Substitutions in a nanobody directed at ribonuclease VapC

The target is the bacterial ribonuclease VapC: MIILDTNVVSALMAGGREPAVIDWLDALPRPSVWTTAITVLEVEFGLESMSAGRRHDLRRAAFGRLLKEILENRVLSFDAAAGRETAQLMAQRRRAGKPVDLRDAMIAGIARATRGTLATRNSRHFEASGIRIVNPWRGA

The starting nanobody, numbered sequentially along its chain, is: QVQLVESGGALVQPGGSLRLSCAASGFTSSITAMRWYRQAPGKEREWVAGMYVLIGSISYEDSVKGRFTISRDDARNTVYLQMNSLKPEDTAVYYCNVYAGRHYWGQGTQVTVSS

Here is the predicted structure of the unmutated complex.
């Protein structure tokens, strides 16, 4: 199970400006590729914040096709198990005196609860979260 | 046998328009991405425009945004680059790139923008 973070989904929607990300995804078995409800929230919020027009329509269509055609609606929910993992991660960061980003903690919590690997550009944001991370921009 | 054949390169005046074509044939794997690159004399090859075919997303290099349009004819398996408001800086050899499990490159077509 590979879980796409928001920055990976955004790169796919950017139409090949990041060829490494597209090529990396193409090498994966399609049933192994997921995203989260948190990423859906972030992308939908970005779309709701855009002015009406061609750019908005193209991005919304690309996101819809990504969800249906690539992911086949494989979107992980934020459930009670993810909530428990998120609470542990937030408390750990607070005890370490580090800033807590709720959305990052929720994505990490989902990944821990599902034992998934998180694909992200921002691997440093998830250090010490006890989850497996790959960075598609670095081919690892 | 896989072939990519670019065409449509020409000499044009500044402000003019050209339409480049890249005819793709012989592919046994699904095409997932189609891209245009260009290389000016003495410079490295640079990305110009791209399409992620599977989700229909398109993007452009900042200097061509609003002037160039990438499009595809699925029936003819051909990708196009419509280039409007051409500038001398757009002078280059333009290359088609197709990704279908690996990268395939065309031979290039020369675009010259000169008064």
């Amino acid at each position: 199970m590979i879980i796409l973070d928001t920055n990976v989904v955004s790169a796919l929607m950017a139409g090949g400006r990041e060829p490494a990300v597209i090529d990396w995804l193409d090498a994966l078995p399609r049933p192994s590729v997921w995203t989260t409800a948190i990423t859906v929230l972030e992308v939908e919020f970005g779309l709701e914040s855009m002015s009406a027009g061609r750019r908005h329509d193209l991005r919304r269509a690309a996101f819809g096709r990504l969800l249906k055609e690539i992911l086949e609606n494989r979107v992980l929910s934020f459930d009670a198990a993810a909530g428990r993992e998120t609470a542990q991660l937030m408390a750990q960061r607070r005890r370490a005196g580090k800033p807590v980003d709720l959305r990052d903690a929720m994505i990490a919590g989902i990944a821990r609860a599902t034992r998934g690997t998180l694909a992200t550009r921002n691997s440093r944001h998830f250090e010490a979260s006890g989850i497996r991370i790959v960075n598609p921009w670095r081919g690892a | 046998q896989v072939q990519l054949v670019e065409s449509g390169g020409a000499l044009v005046q500044p402000g003019g328009s050209l339409r480049l074509s890249c005819a793709a044939s012989g592919f046994t794997s699904s095409i997932t991405a189609m891209r245009w690159y260009r290389q000016a004399p003495g410079k490295e090859r640079e990305w110009v425009a791209g399409m992620y075919v599977l989700i229909g997303s398109i993007s452009y290099e900042d200097s061509v945004k609003g002037r160039f349009t990438i499009s595809r004819d699925d029936a003819r398996n051909t990708v196009y680059l419509q280039m409007n408001s051409l500038k001398p800086e757009d002078t280059a050899v333009y290359y088609c790139n197709v990704y279908a499990g690996r990268h395939y490159w065309g031979q290039g077509t020369q675009v010259t923008v000169s008064s």

Every structure and every effect on binding described here comes from computation, not experiment.

The first step is S59->M, in the binder's CDR2. In silico, affinity falls far below that of the reference, the best design so far, which here is the starting sequence. S59 hydrogen bonds to the backbone of target A14 and R17 and lies against G15. Methionine has no hydroxyl to keep these bonds, which may be why, in this background, the variant has no reliably modelled pose.

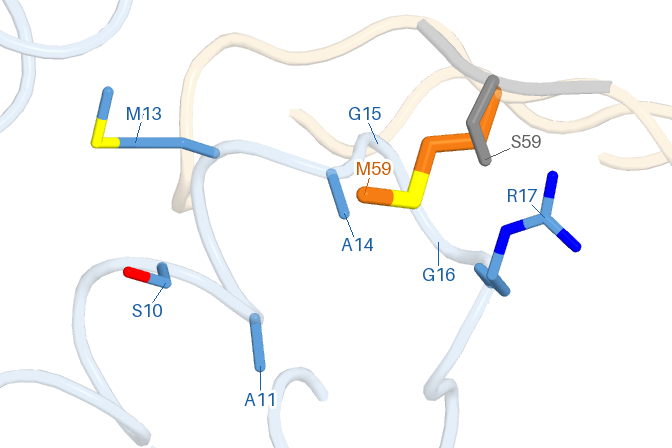
S59->M on the reference pose near target A14, G15 and R17, with the old side chain gray, the new one orange and target residues blue. Dashes in these pictures mark polar contacts in a single prediction; the discussion ignores those that don't recur across predictions.

The next step, S57->F, also lies in CDR2, and the interface is plausibly much less stable. S57 hydrogen bonds to the backbone of target L12 and G15 and touches M13. The variant cannot be placed with confidence, but a position so near the target's main chain probably lacks room for a ring.

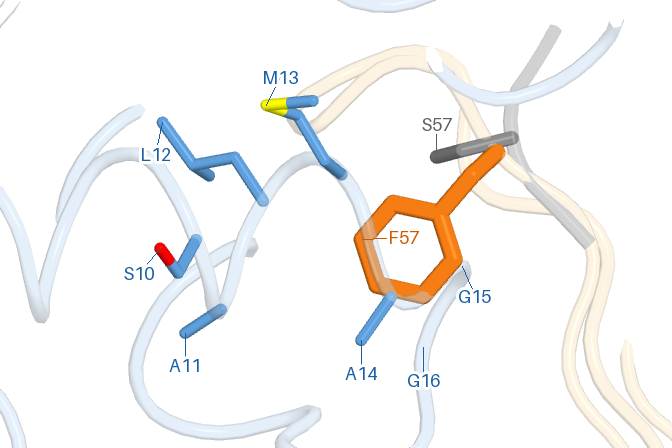
S57->F on the reference pose near target L12, M13 and G15.

With G50->V in CDR2, the binder is predicted to engage the target far less strongly than the reference does. G50 only grazes target G15. No dependable pose emerges, perhaps because a branched side chain crowds a place where glycine needs almost no space.

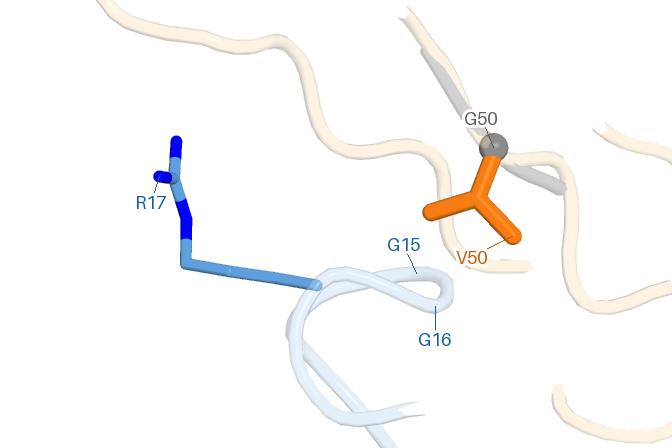
G50->V on the reference pose near target G15, G16 and R17.

R35->N + Y99->A + G101->P changes CDR1 and CDR3 together, and probably leaves the binder holding less tightly. In the reference, R35 forms a salt bridge with target D23 and touches P19, Y99 rests against D23 and D26, and G101 brushes D26. The substitutions remove a charge, remove a ring and stiffen a loop. The resulting pose is uncertain, and their effects cannot be separated.

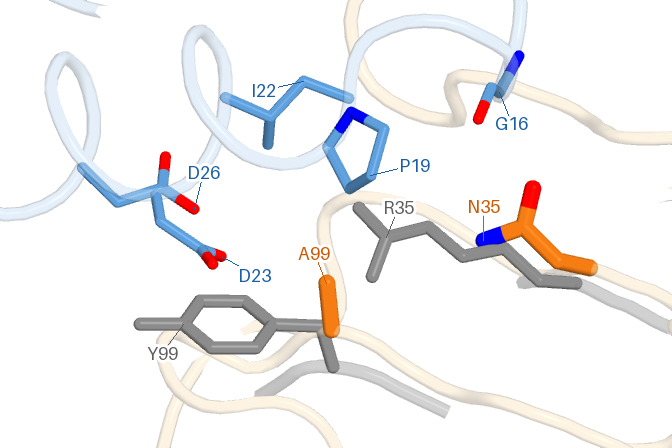
R35->N + Y99->A, with target P19, D23 and D26.

Taken alone, G101->L gives a large decline in computed affinity and no trustworthy pose. The glycine's slight contact with target D26 explains little. Leucine may be unwelcome beside a carboxylate, or CDR3 may need the flexibility of glycine.

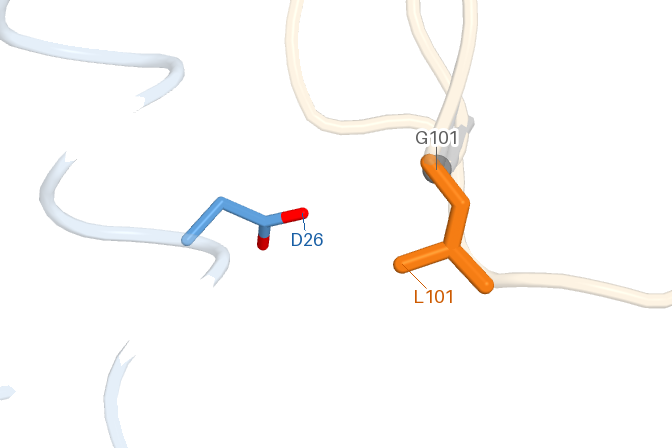
G101->L on the reference pose near target D26.

After L54->Y in CDR2, the interface is plausibly far less stable. L54 makes a hydrophobic contact with I70 on a target helix. Tyrosine is longer, flatter and polar at its tip, and may fit this spot poorly, although the model offers no firm pose to confirm it.

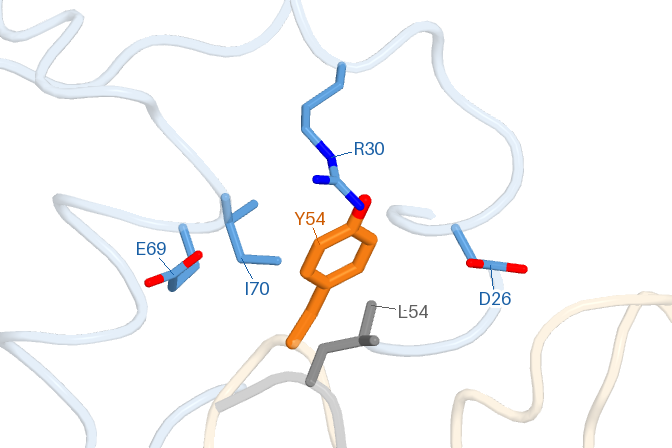
L54->Y on the reference pose near target D26 and I70.

The R35->H + Y52->F + S59->W variant is predicted to engage the target much less strongly than the reference. It gives up the arginine that pairs with target D23, the hydroxyl of the CDR2 tyrosine beside L12 and I22, and the serine bonded to the backbone of A14 and R17. With no credible pose, the loss cannot be assigned to any one substitution.

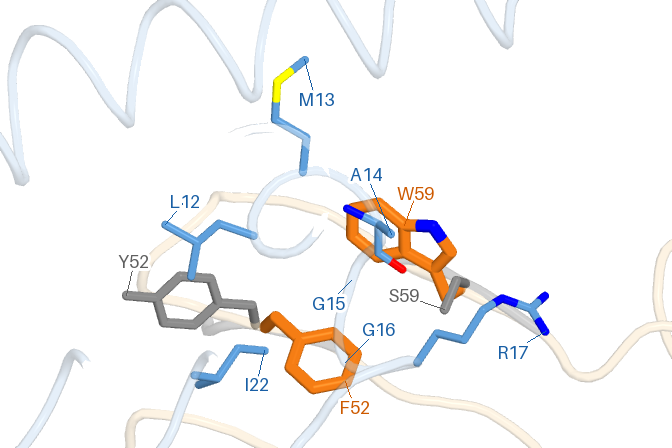
Y52->F + S59->W on the reference pose near target L12, A14, R17 and I22.

Y52->A probably leaves the binder holding far less tightly, and its placement is unresolved. The tyrosine covers target L12 and I22. Alanine would presumably withdraw that contact while offering no polar group to make another.

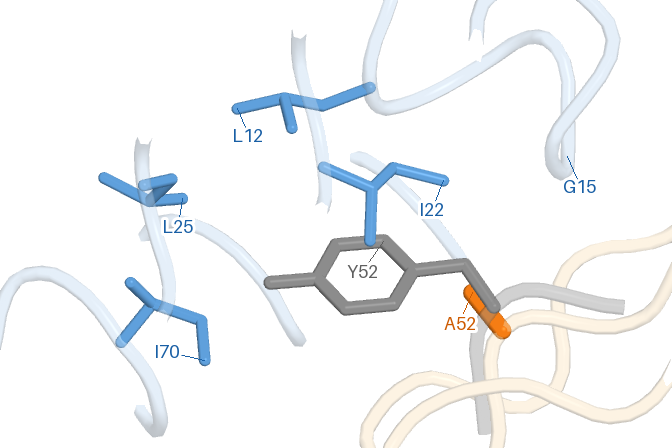
Y52->A on the reference pose near target L12 and I22.

For S57->W, affinity in silico drops sharply, again without a reliable pose. Like phenylalanine, tryptophan replaces the serine bonded to the backbone of target L12 and G15 with a bulky ring. The two results together suggest that space here is tight. The starting sequence is still the reference.

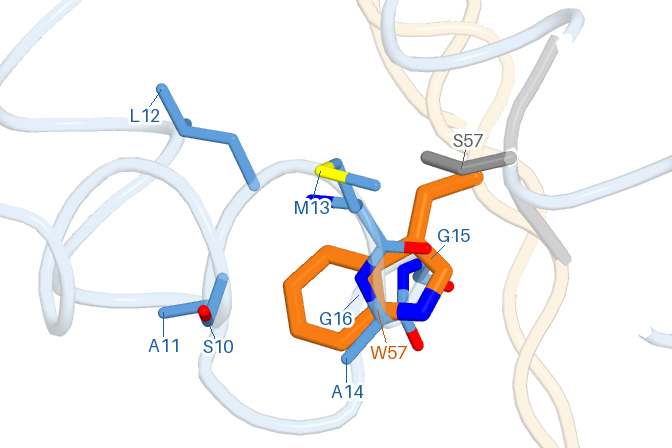
S57->W on the reference pose near target L12, M13 and G15.

After Y99->W in CDR3, the interface is plausibly more stable. Tryptophan keeps the tyrosine's contacts with target D23 and D26 and adds a hydrogen bond to D26. An indole combines a broad face with an NH donor, which appears to suit this acidic stretch of helix. The variant becomes the reference.

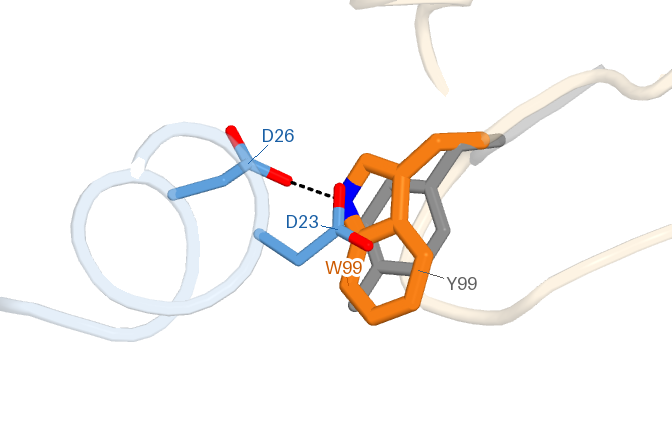
Y99->W, with target D23 and D26.

With S30->R + Y52->N + S57->A, the binder is predicted to engage the target more strongly than the reference. In CDR1, S30 has no lasting contact, whereas the arginine forms a salt bridge with target D26, despite lying near the target's own R30. N52 still touches I22 and exchanges the tyrosine's packing against L12 and G15 for a hydrogen bond to the L12 backbone. A57 loses the serine's hydrogen bonds but stays against M13.

Nearby, binder T32 gains contact with target I22 and a hydrogen bond to D23. Binder R35 trades its D23 salt bridge for a bond to the G16 backbone, and binder W47 loses touch with G16. The new polar contacts may outweigh those lost, but no single substitution can be credited. All three are carried forward.

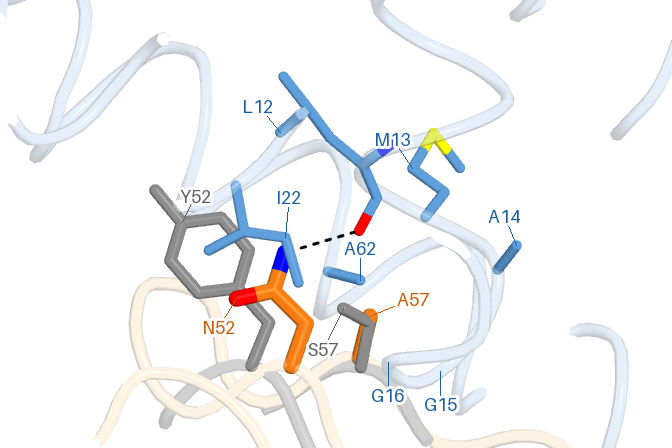
Y52->N + S57->A, with target L12, M13, G15 and I22.

R35->F + I55->N + S59->A probably leaves the binder holding much less tightly, with no well-defined pose. Phenylalanine cannot keep the hydrogen bond from R35 to target G16, while S59 makes only glancing contacts in this reference. I55, in CDR2, sits among target L12, M13, L66 and I70. Placing a polar amide in that hydrophobic patch is a likely cost, though it is not tested alone.

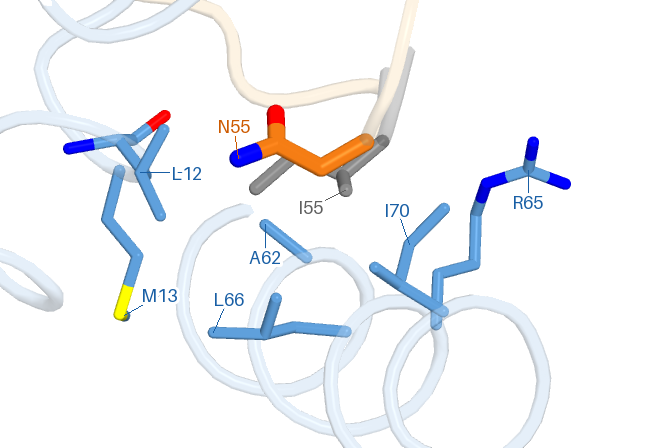
I55->N on the reference pose near target L12, M13, L66 and I70.

For T32->S + H103->N, computed affinity improves over the reference. Serine keeps the threonine's contact with target I22 and its hydrogen bond to D23, and CDR3 position 103 has no steady contact before or after. Binder A33 now meets target G16, and binder L54 gains I70 while losing D26. These small shifts do not clearly explain the gain. Both substitutions are kept.

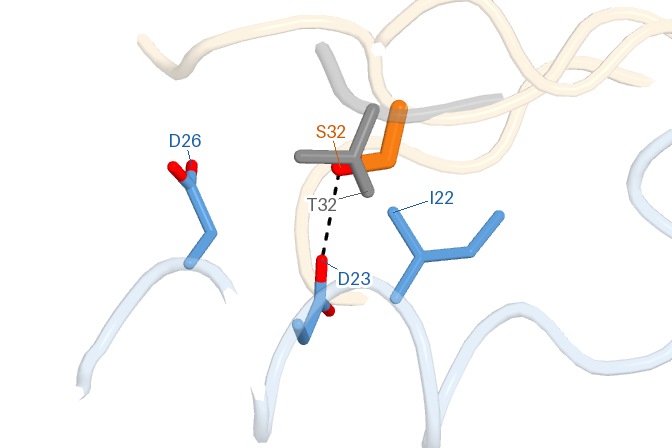
T32->S, with target I22, D23 and D26.

S59->M is now tried in this altered background, and the interface is plausibly more stable. The serine's hydrogen bond to the backbone of target A14 gives way to nonpolar contact with the same residue. Binder I58 gains contact with target L58, and the backbones of binder G56 and F68 form hydrogen bonds with target R65 and R54, respectively.

The same substitution is strongly unfavorable in the first step, so its effect depends on the rest of the sequence. The intervening changes may seat CDR2 so that the serine matters less and methionine has room. This variant becomes the reference.

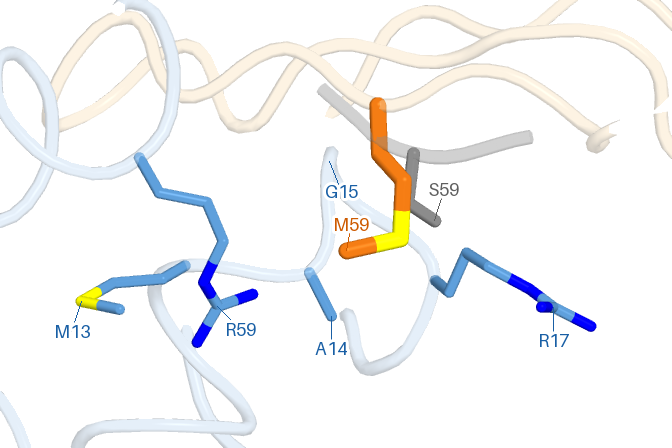
S59->M, with target M13, A14 and G15.

The N52->Y + M59->S variant, which restores two starting residues, is predicted to engage the target far less strongly than the reference. Tyrosine again lies against target L12, G15 and I22 but lacks the asparagine's bond to the L12 backbone, and serine recovers its bond to A14. Binder S32 switches from target D23 to D26, and binder A33 and L54 lose G16 and I22, while binder R35 and I55 gain P19 and R65. Since M59->S undoes the preceding gain, the cost of the tyrosine alone is unknown.

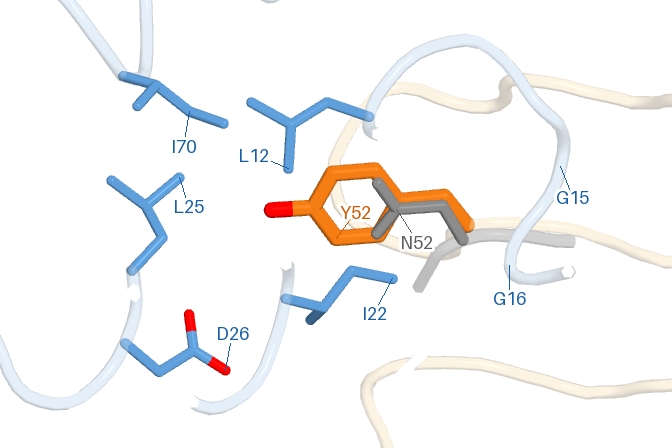
N52->Y, with target L12, G15 and I22.

R35->H + L54->A probably leaves the binder holding far less tightly, and no convincing pose is found. Histidine may be too short to reach the backbone of target G16 as R35 does. Alanine could hardly span target I22, L25, D26 and I70 as L54 does. Either loss may contribute, and the reference is unchanged.

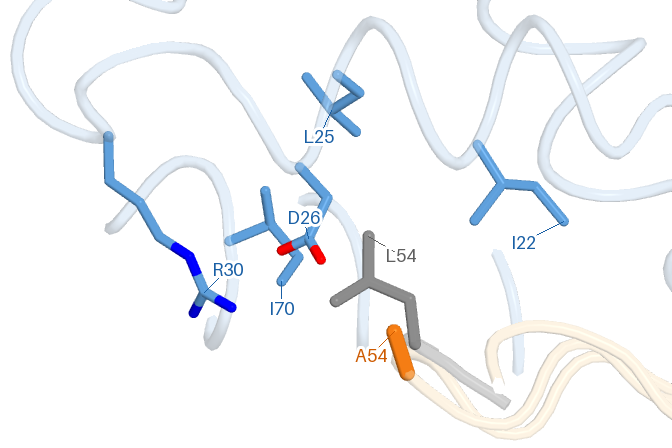
L54->A on the reference pose near target I22, L25, D26 and I70.

The best design overall carries S30->R + T32->S + Y52->N + S57->A + S59->M + Y99->W + H103->N. It has a confidently modelled interface and is predicted to bind far better than the start. Its sequence is: QVQLVESGGALVQPGGSLRLSCAASGFTSRISAMRWYRQAPGKEREWVAGMNVLIGAIMYEDSVKGRFTISRDDARNTVYLQMNSLKPEDTAVYYCNVWAGRNYWGQGTQVTVSS

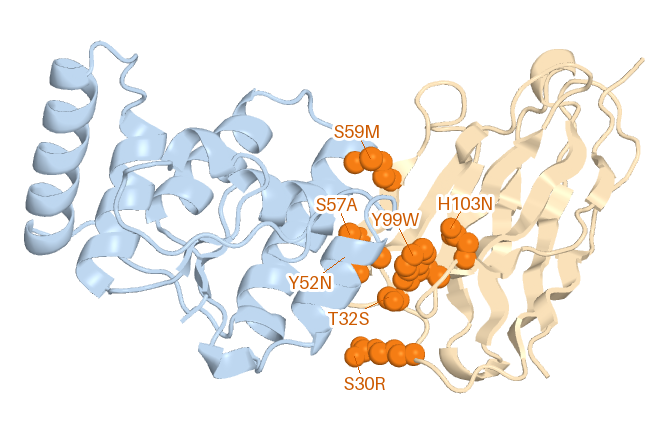
The final complex, with the target pale blue, the binder pale orange and side chains that differ from the start as orange spheres.

For this target, the predictions favor aliphatic side chains at binder positions 54 and 55, covering the hydrophobic patch of target L12, I22, L25, L66 and I70. Along target residues 12 to 16, they favor a close fit, with glycine at binder position 50, a small residue at 57, and hydrogen bonds to the target backbone from N52 and R35. Methionine at 59 is favored only in the later background, where the binder's framework residues Y60, F68 and T69 also hydrogen bond to target R54.

The acidic helix face calls for donors and positive charge. In the final model, binder R30 pairs with target D26, while S32 and W99 both hydrogen bond to D23, the tryptophan now resting against P19. The predictions argue against rings at binder positions 54 and 57, valine at 50, leucine at 101 and alanine at 52. Replacing R35 or I55 also looks risky, although those substitutions appear only in combination with others.